A glycine directly after a pair of cysteines marks the centre of this binding site, with aromatic and acidic side chains around it. The target is a transcription factor zinc-finger domain-containing protein from Paenibacillus, possibly just one domain of it, and the binder is a nanobody. All structures and outcomes here come from computation, not experiment.

Target: MEDKMDFICPVCGYDELKQPPYDEKGNESFDVCLCCGFEFGVDDMLFTFEAYRKEWLSNGAKWFFANIQSDNWSVDDQLKNIEKIKPMYTPYNRRKR

Starting nanobody: EVQLLESGGGLVQAGDSLRLSCAASGRTDGINAMGWFRQAPGKEREFVAAIRFFLDLTYYADSVKGRFTISRDNAKNTVYLQMNSLKPEDTAIYYCAANSSGGLLLKLLTGNADYWGQGTQVTVSS

Backbone model:
Amino acid sequence: MEDKMDFICPVCGYDELKQPPYDEKGNESFDVCLCCGFEFGVDDMLFTFEAYRKEWLSNGAKWFFANIQSDNWSVDDQLKNIEKIKPMYTPYNRRKR
Amino acid sequence: EVQLLESGGGLVQAGDSLRLSCAASGRTDGINAMGWFRQAPGKEREFVAAIRFFLDLTYYADSVKGRFTISRDNAKNTVYLQMNSLKPEDTAIYYCAANSSGGLLLKLLTGNADYWGQGTQVTVSS
């Protein structure tokens, strides 16, 4: 069963990812978040989610694929979705193995 | 179609600095990332640095972190590689590379970029 919480970007809280960023074993999808542009399997080798989020926010929270940004989009509301993600599935910890 | 032209290579002493430039021309509105690779004699071409136009994020090979800085000029479709504290092992032909808008960053970082320059020689004498 696909849990909607598995389709949430751990960087920016975008909740309509086409697939989970990581599978149950922690394998990267190599997909890109259309909102913040984080590429799973690439950027997670170089950034924590928090570091990338800070950089993204400091640049004005621009959409990677701006065509899908809704008129009433709120970054503050979207960031709340991060609380829904299970904390034990961080790629940084899995890369230490 | 995109053309990439590198410049700024040359012969320098160990410890010196050089600045490489790569100017993109042609249908450049489709480029979303640019980077540098290098190839020493008898070795495979290796990743050096990349800049992703979205957020101007920068990526570096471990061997150059802290010594090399990639940057770009939005207005000129030009990227730069500032190379400080050069070592003889940095001697190589340096190639500019670029990805089209549909490409994932992984494609560039793994040496499968859509566009390549002709290269510029950097020689670092001891």

Residues are numbered sequentially along each chain, not by an antibody scheme. The nanobody starts with CDR2 residues R52, F54, L55, L57 and Y59 against the target's G37 and nearby helices and loops. CDR3 residues L104, L105 and L106 lie along the strands carrying the target's F30, V32 and E39. Every substitution is in the binder, and each mutant is made from and compared with the baseline, the best design so far.

What L105W/L109R does, in the prediction, is reduce binding. W105 still rests on the target's V42, while R109 gives up the leucine's faint contact with it. The backbone hydrogen bonds from binder positions 105 and 106 to the target's E39 both vanish, as does L104's packing there. The bulky indole may push CDR3 off the strand, though the arginine could contribute.

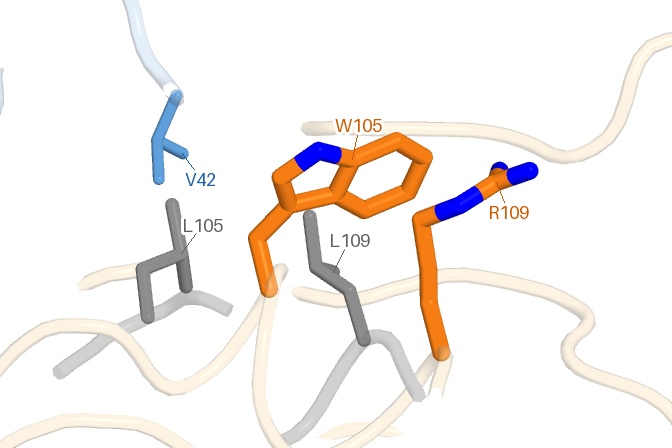
L105W/L109R near the target's V42, with the old binder laid onto the new pose, old side chains gray, new ones orange and target residues blue. Only one of the repeated predictions is pictured each time, with dashes for its possible hydrogen bonds; the text goes by what most predictions agree on, which may be fewer bonds.

The binder bearing F54S/L105H is predicted to hold the target far less well than the baseline. No reliable pose emerges. The binder's F54 normally lies against the target's C36, G37, K62, W63 and F64, a broad surface that serine is too small to cover. Histidine also brings polarity to the position beside the target's V42, so either change could be responsible.

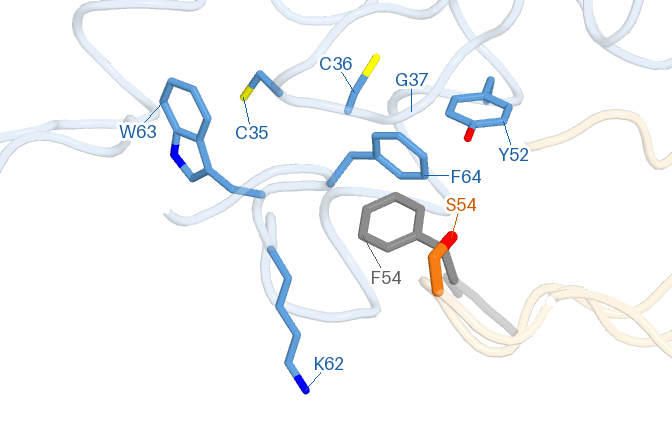
F54S with target residues including C36, G37, K62, W63 and F64.

For F54Y/L57D, the forecast is a severe impairment. The model cannot place this mutant with confidence. Tyrosine keeps the ring but adds a hydroxyl that the site may not accommodate. Aspartate replaces a leucine lying on the target's Y52 and E55, and would put a negative charge near that glutamate.

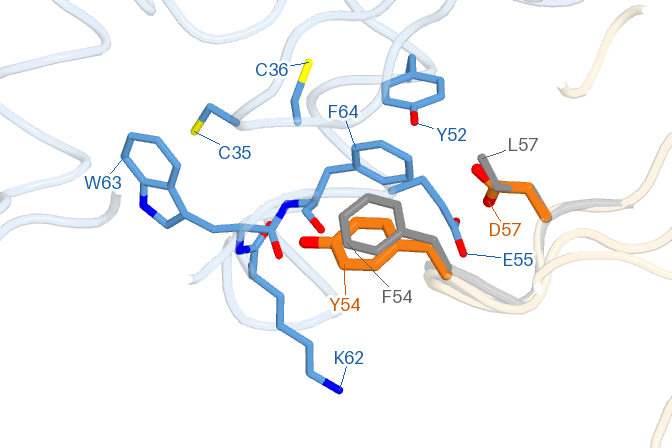
L57D and F54Y laid onto the earlier pose, with target residues including Y52, E55, W63 and F64.

With L57W/L106F, predicted binding weakens. W57 keeps the leucine's contacts with the target's Y52 and E55 and also reaches F47. F106 retains both the packing on the target's F30 and V42 and the backbone hydrogen bond to E39. These contacts do not explain the decline, but they show that touching more residues need not mean a better fit.

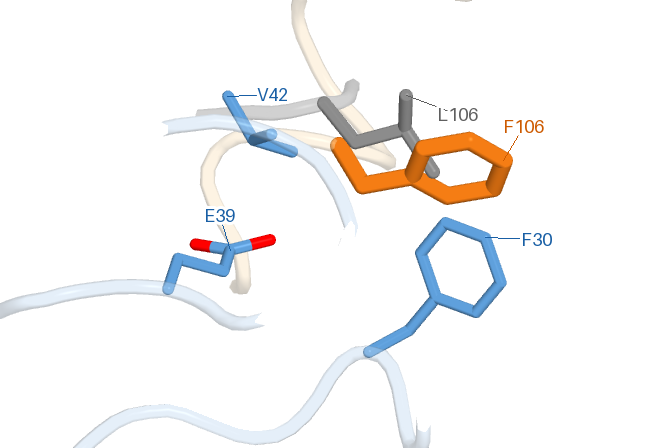
L106F beside the target's F30, E39 and V42.

The computed effect of Y59L/L105N is a sharp drop in binding. No dependable pose is found. Leucine cannot make the hydrogen bond that the binder's Y59 donates to the target's D43, and asparagine is a poor replacement for a hydrocarbon side chain against the target's V42. Polar and nonpolar partners are probably both left unsatisfied.

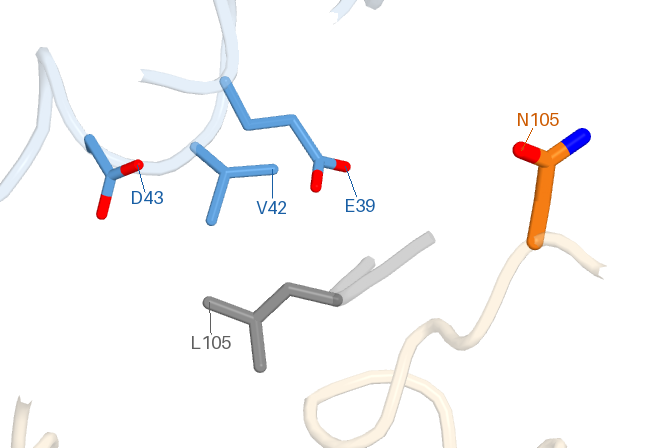
L105N laid onto the earlier pose, near the target's E39, V42 and D43.

The R52L/L106F mutant is expected to bind much more weakly than the baseline. Its placement is uncertain. The binder's R52 forms a salt bridge with the target's D43 and hydrogen bonds to its Y52 and G37 backbone, none of which a leucine side chain can supply. Since F106 was compatible with a defined pose earlier, the loss of arginine is the likelier cause.

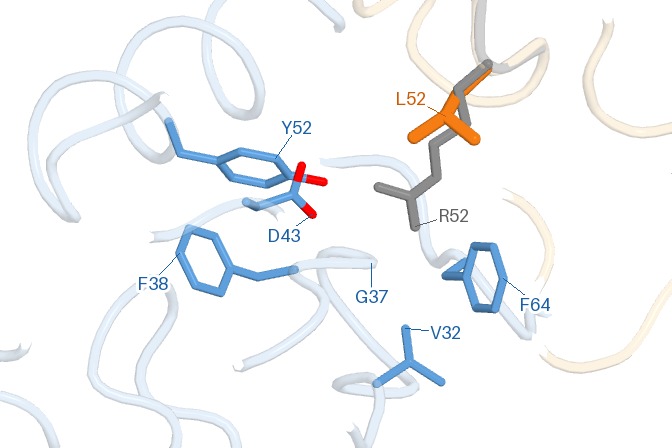
R52L laid onto the earlier pose, among target residues including G37, D43 and Y52.

R52K/L109M is a probable improvement in computed binding, and it becomes the baseline. K52 preserves the hydrogen bond to the target's G37 backbone and the salt bridge to D43, but gives up packing on G37 and the bond to the target's Y52. M109 only grazes the target's V42, as leucine did, and the binder's L105 stops packing there. The gain is not evident from these contacts, although lysine evidently can serve as the donor to G37.

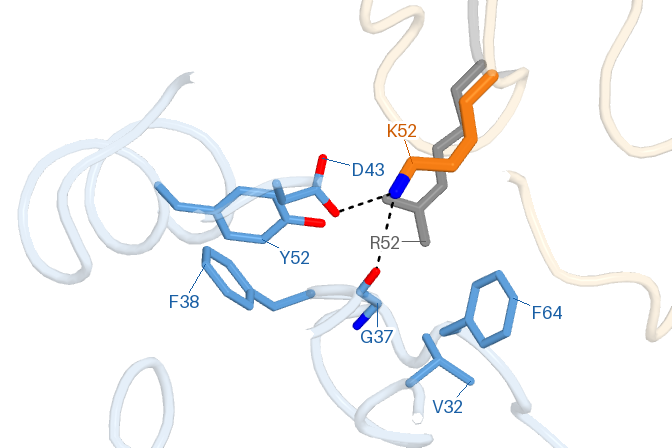
R52K among target residues including G37, D43, Y52 and F64.

With N32Y/L55I, modelled binding falls steeply. Y32, in CDR1, reaches the target's F64 where asparagine had no steady contact, and the binder's L105 returns to the target's V42. I55, however, keeps the target's Y52 and N59 while losing W56. Isoleucine branches closer to the backbone than leucine and may be the wrong shape to reach that tryptophan.

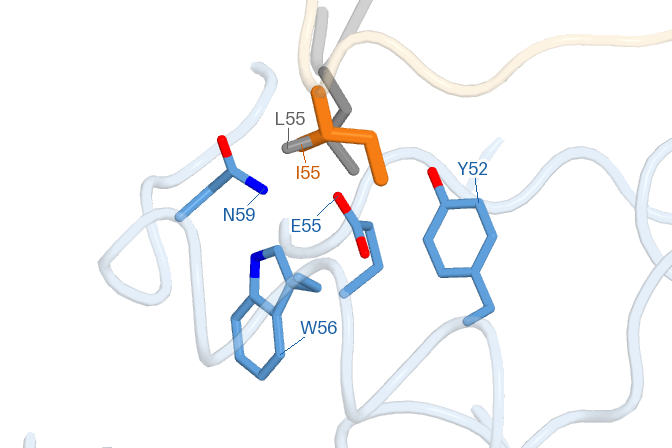
L55I beside the target's Y52, E55, W56 and N59.

What L57I/L104Y does is leave predicted binding about where it was. I57 touches the target's F47 and Y52, just as leucine does in the current baseline. Y104 trades packing on the target's V32 and E39 for a hydrogen bond to D31, possibly an even exchange. The R52K/L109M design remains the baseline.

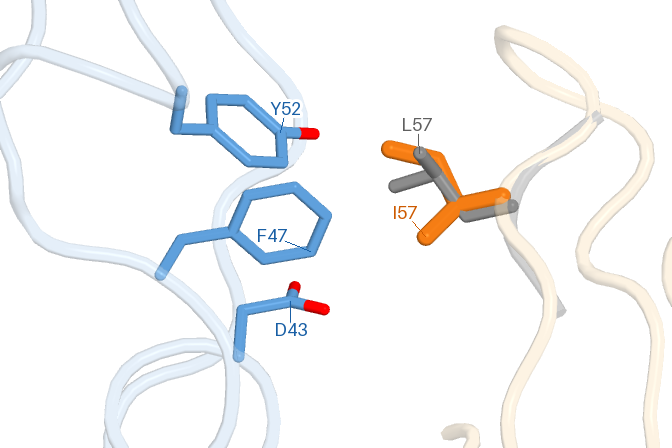
L57I near the target's D43, F47 and Y52.

The binder bearing L104Y/L105I is predicted to grip the target better than the baseline, and takes its place. Y104 packs on the target's E39, though not on V32. I105 keeps the backbone hydrogen bond to E39 and restores packing on the target's V42. Meanwhile the binder's K52 leaves the target's D43 and settles against F64. Because L104Y was just part of a neutral pair, isoleucine is the more tempting explanation, but neither substitution is tested alone.

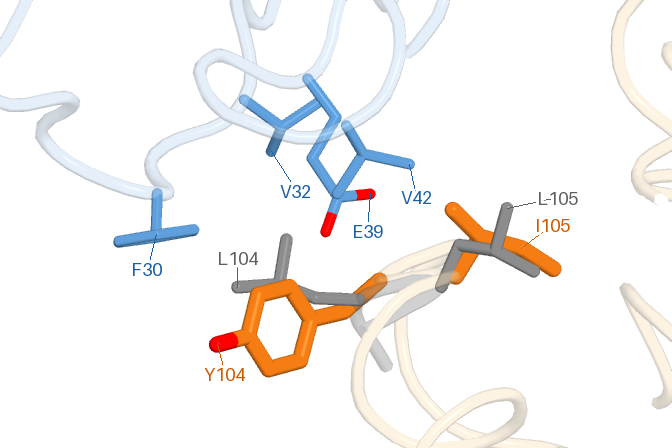
L104Y/L105I with the target's F30, V32, E39 and V42.

For Y59I/Y104D, the prediction is an impairment. The pose shifts. I59 touches the target's F47 in place of V42, L46 and the hydrogen bond to D43. D104 moves from the target's E39 to V42, perhaps repelled by the like charge. The binder's K52 regains the target's D43, and its L55 and L57 pick up the target's K62 and E55, respectively. But K52 loses the target's G37 and F64, and I105 loses its backbone bond to E39, anchors that the new contacts apparently cannot replace.

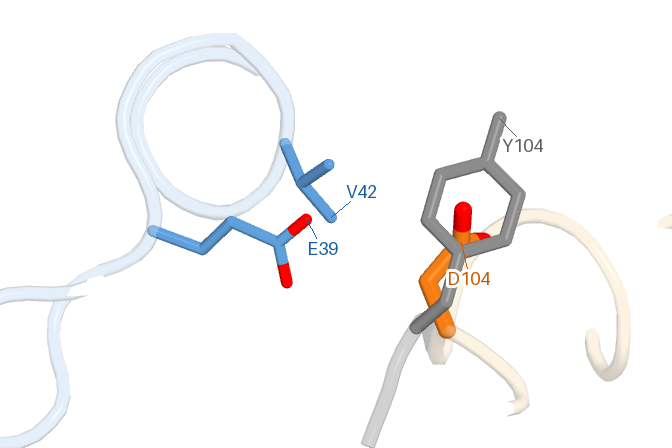
Y104D near the target's E39 and V42, with the old binder laid onto the new pose.

With L55I/Y59F, expected binding weakens drastically. The complex has no trustworthy pose. Phenylalanine keeps the ring of the binder's Y59 but lacks the hydroxyl that bonds to the target's D43. L55I has already appeared in a large decline, however, so this mutant cannot establish what the hydroxyl alone is worth.

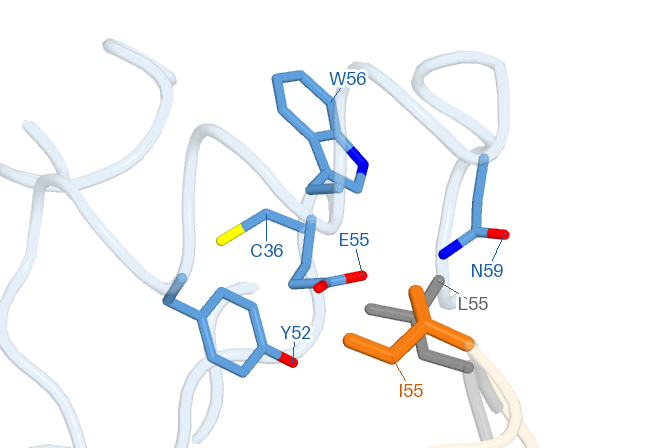
L55I with the target's C36, Y52, E55, W56 and N59.

The modelled effect of Y59R/G102R is to cut binding heavily. No convincing arrangement with the target is found. Arginine might seem a good partner for the target's D43, but it may not reproduce tyrosine's packing on the target's V42 and L46. The binder's G102 has no steady contact to lose, although replacing it adds bulk and could restrict the CDR3 backbone.

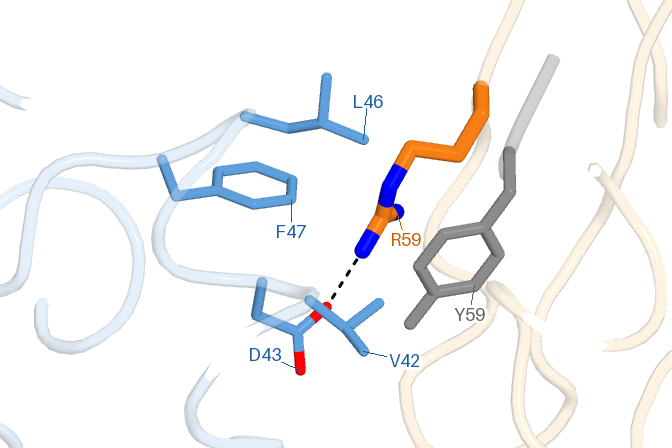
Y59R near the target's V42, D43, L46 and F47.

The K52N/Y59H mutant is predicted to bind far worse than the baseline. Its position on the target is unresolved. Both new side chains can donate hydrogen bonds, but both are shorter than those they replace. Asparagine may fall short of the target's G37 backbone and F64, and histidine may fail to span the target's V42, L46 and D43.

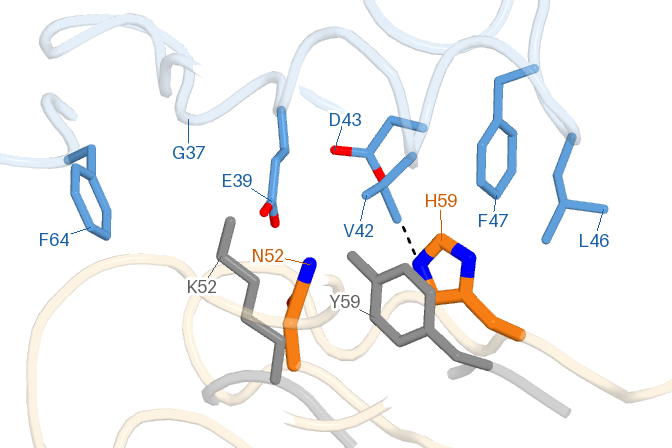
Y59H and K52N among target residues including G37, V42, D43, L46 and F64.

K52R/I105L, which restores the starting residue at both positions, is a probable setback for computed binding. R52 keeps the hydrogen bond to the target's G37 and recovers the salt bridge to D43, but does not pack on F64. L105 keeps its backbone bond to the target's E39 and loses V42. The salt bridge seems not to repay the lost packing.

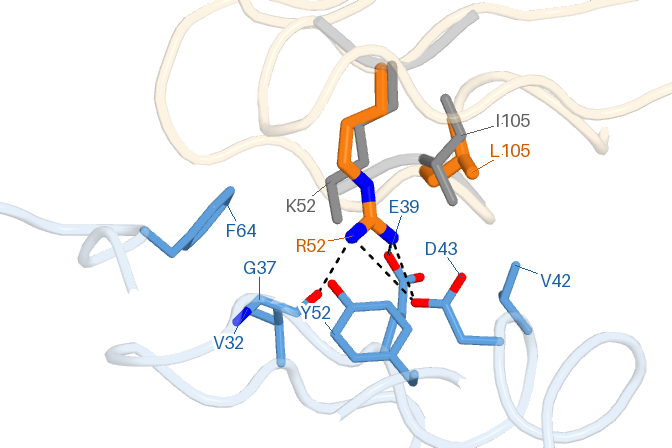
K52R/I105L with target residues including G37, E39, V42, D43 and F64.

With N32Y/L57I, predicted binding improves, and the mutant becomes the baseline. Y32 has no steady target contact, nor did the asparagine. I57 packs on the target's F47 and Y52, whereas leucine in the preceding baseline reaches only Y52. That added contact may help, though L57I was earlier part of a neutral pair and an indirect effect of Y32 is possible. The result also points to L55I as the likelier liability in N32Y/L55I.

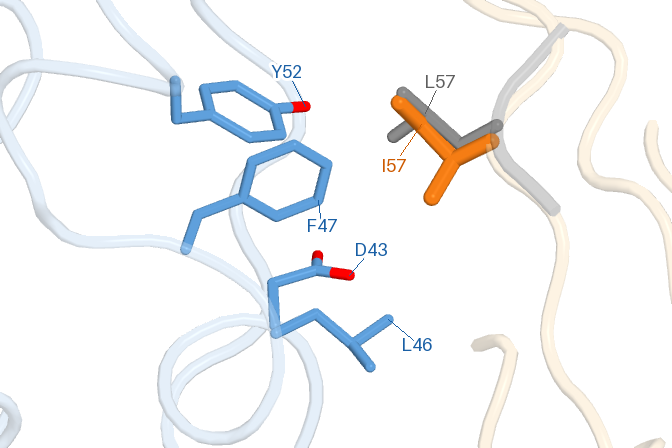
L57I beside the target's D43, L46, F47 and Y52.

What G102P/I105L does, by calculation, is greatly reduce binding. P102 loses glycine's light touch on the target's F65, and L105 again keeps the backbone bond to E39 while losing V42. The binder's Y32 gains the target's F64, while K52 leaves F64 for the salt bridge with D43. Proline may also distort the loop by constraining its backbone, but its share cannot be separated from that of leucine.

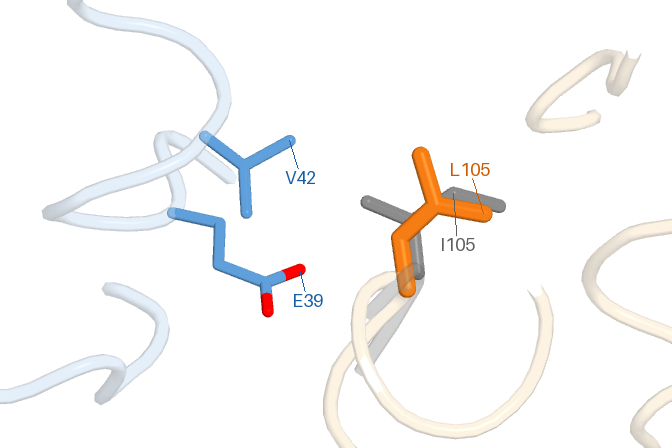
I105L beside the target's E39 and V42.

The best design overall carries N32Y/R52K/L57I/L104Y/L105I/L109M. It is predicted to bind far better than the starting nanobody, and its interface is modelled with confidence.

Final nanobody: EVQLLESGGGLVQAGDSLRLSCAASGRTDGIYAMGWFRQAPGKEREFVAAIKFFLDITYYADSVKGRFTISRDNAKNTVYLQMNSLKPEDTAIYYCAANSSGGYILKLMTGNADYWGQGTQVTVSS

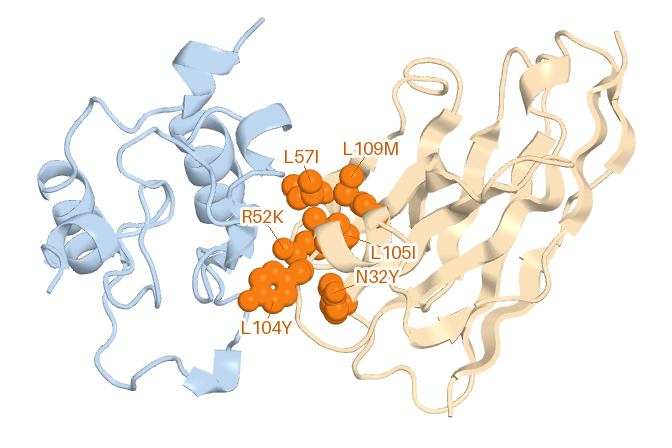
The whole final complex, with the target pale blue, the binder pale orange and side chains that differ from the start shown as orange spheres.

In CDR2, the predictions favor a long hydrogen-bond donor at binder position 52 that reaches the target's G37 backbone. Lysine packed against the target's F64 features in the best designs, and a salt bridge to D43 appears dispensable. Binder F54 covers the target's C36, G37, W56, K62, W63 and F64, while binder L55 fits against the target's Y52, W56 and N59. Position 57 suits a medium-sized aliphatic side chain on the target's F47 and Y52. Position 59 favors tyrosine, which combines packing on the target's V42 and L46 with a hydrogen bond to D43.

In CDR3, the predictions favor keeping the backbone hydrogen bonds from binder positions 105 and 106 to the target's E39. Isoleucine at 105 packs on the target's V42, and leucine at 106 on its F30 and V42. Tyrosine at 104 lies over the target's D31, V32 and E39 and hydrogen-bonds to D31 in the final model.

The changes to avoid are those found in mutants with weaker predicted binding: replacing the binder's F54, L55, Y59 or G102, shortening the side chain at 52, placing an acid at 57 or 104, adding aromatic bulk at 57, 105 or 106, and putting a polar group at 105. Because every substitution was tested with a partner, these are tendencies rather than isolated effects.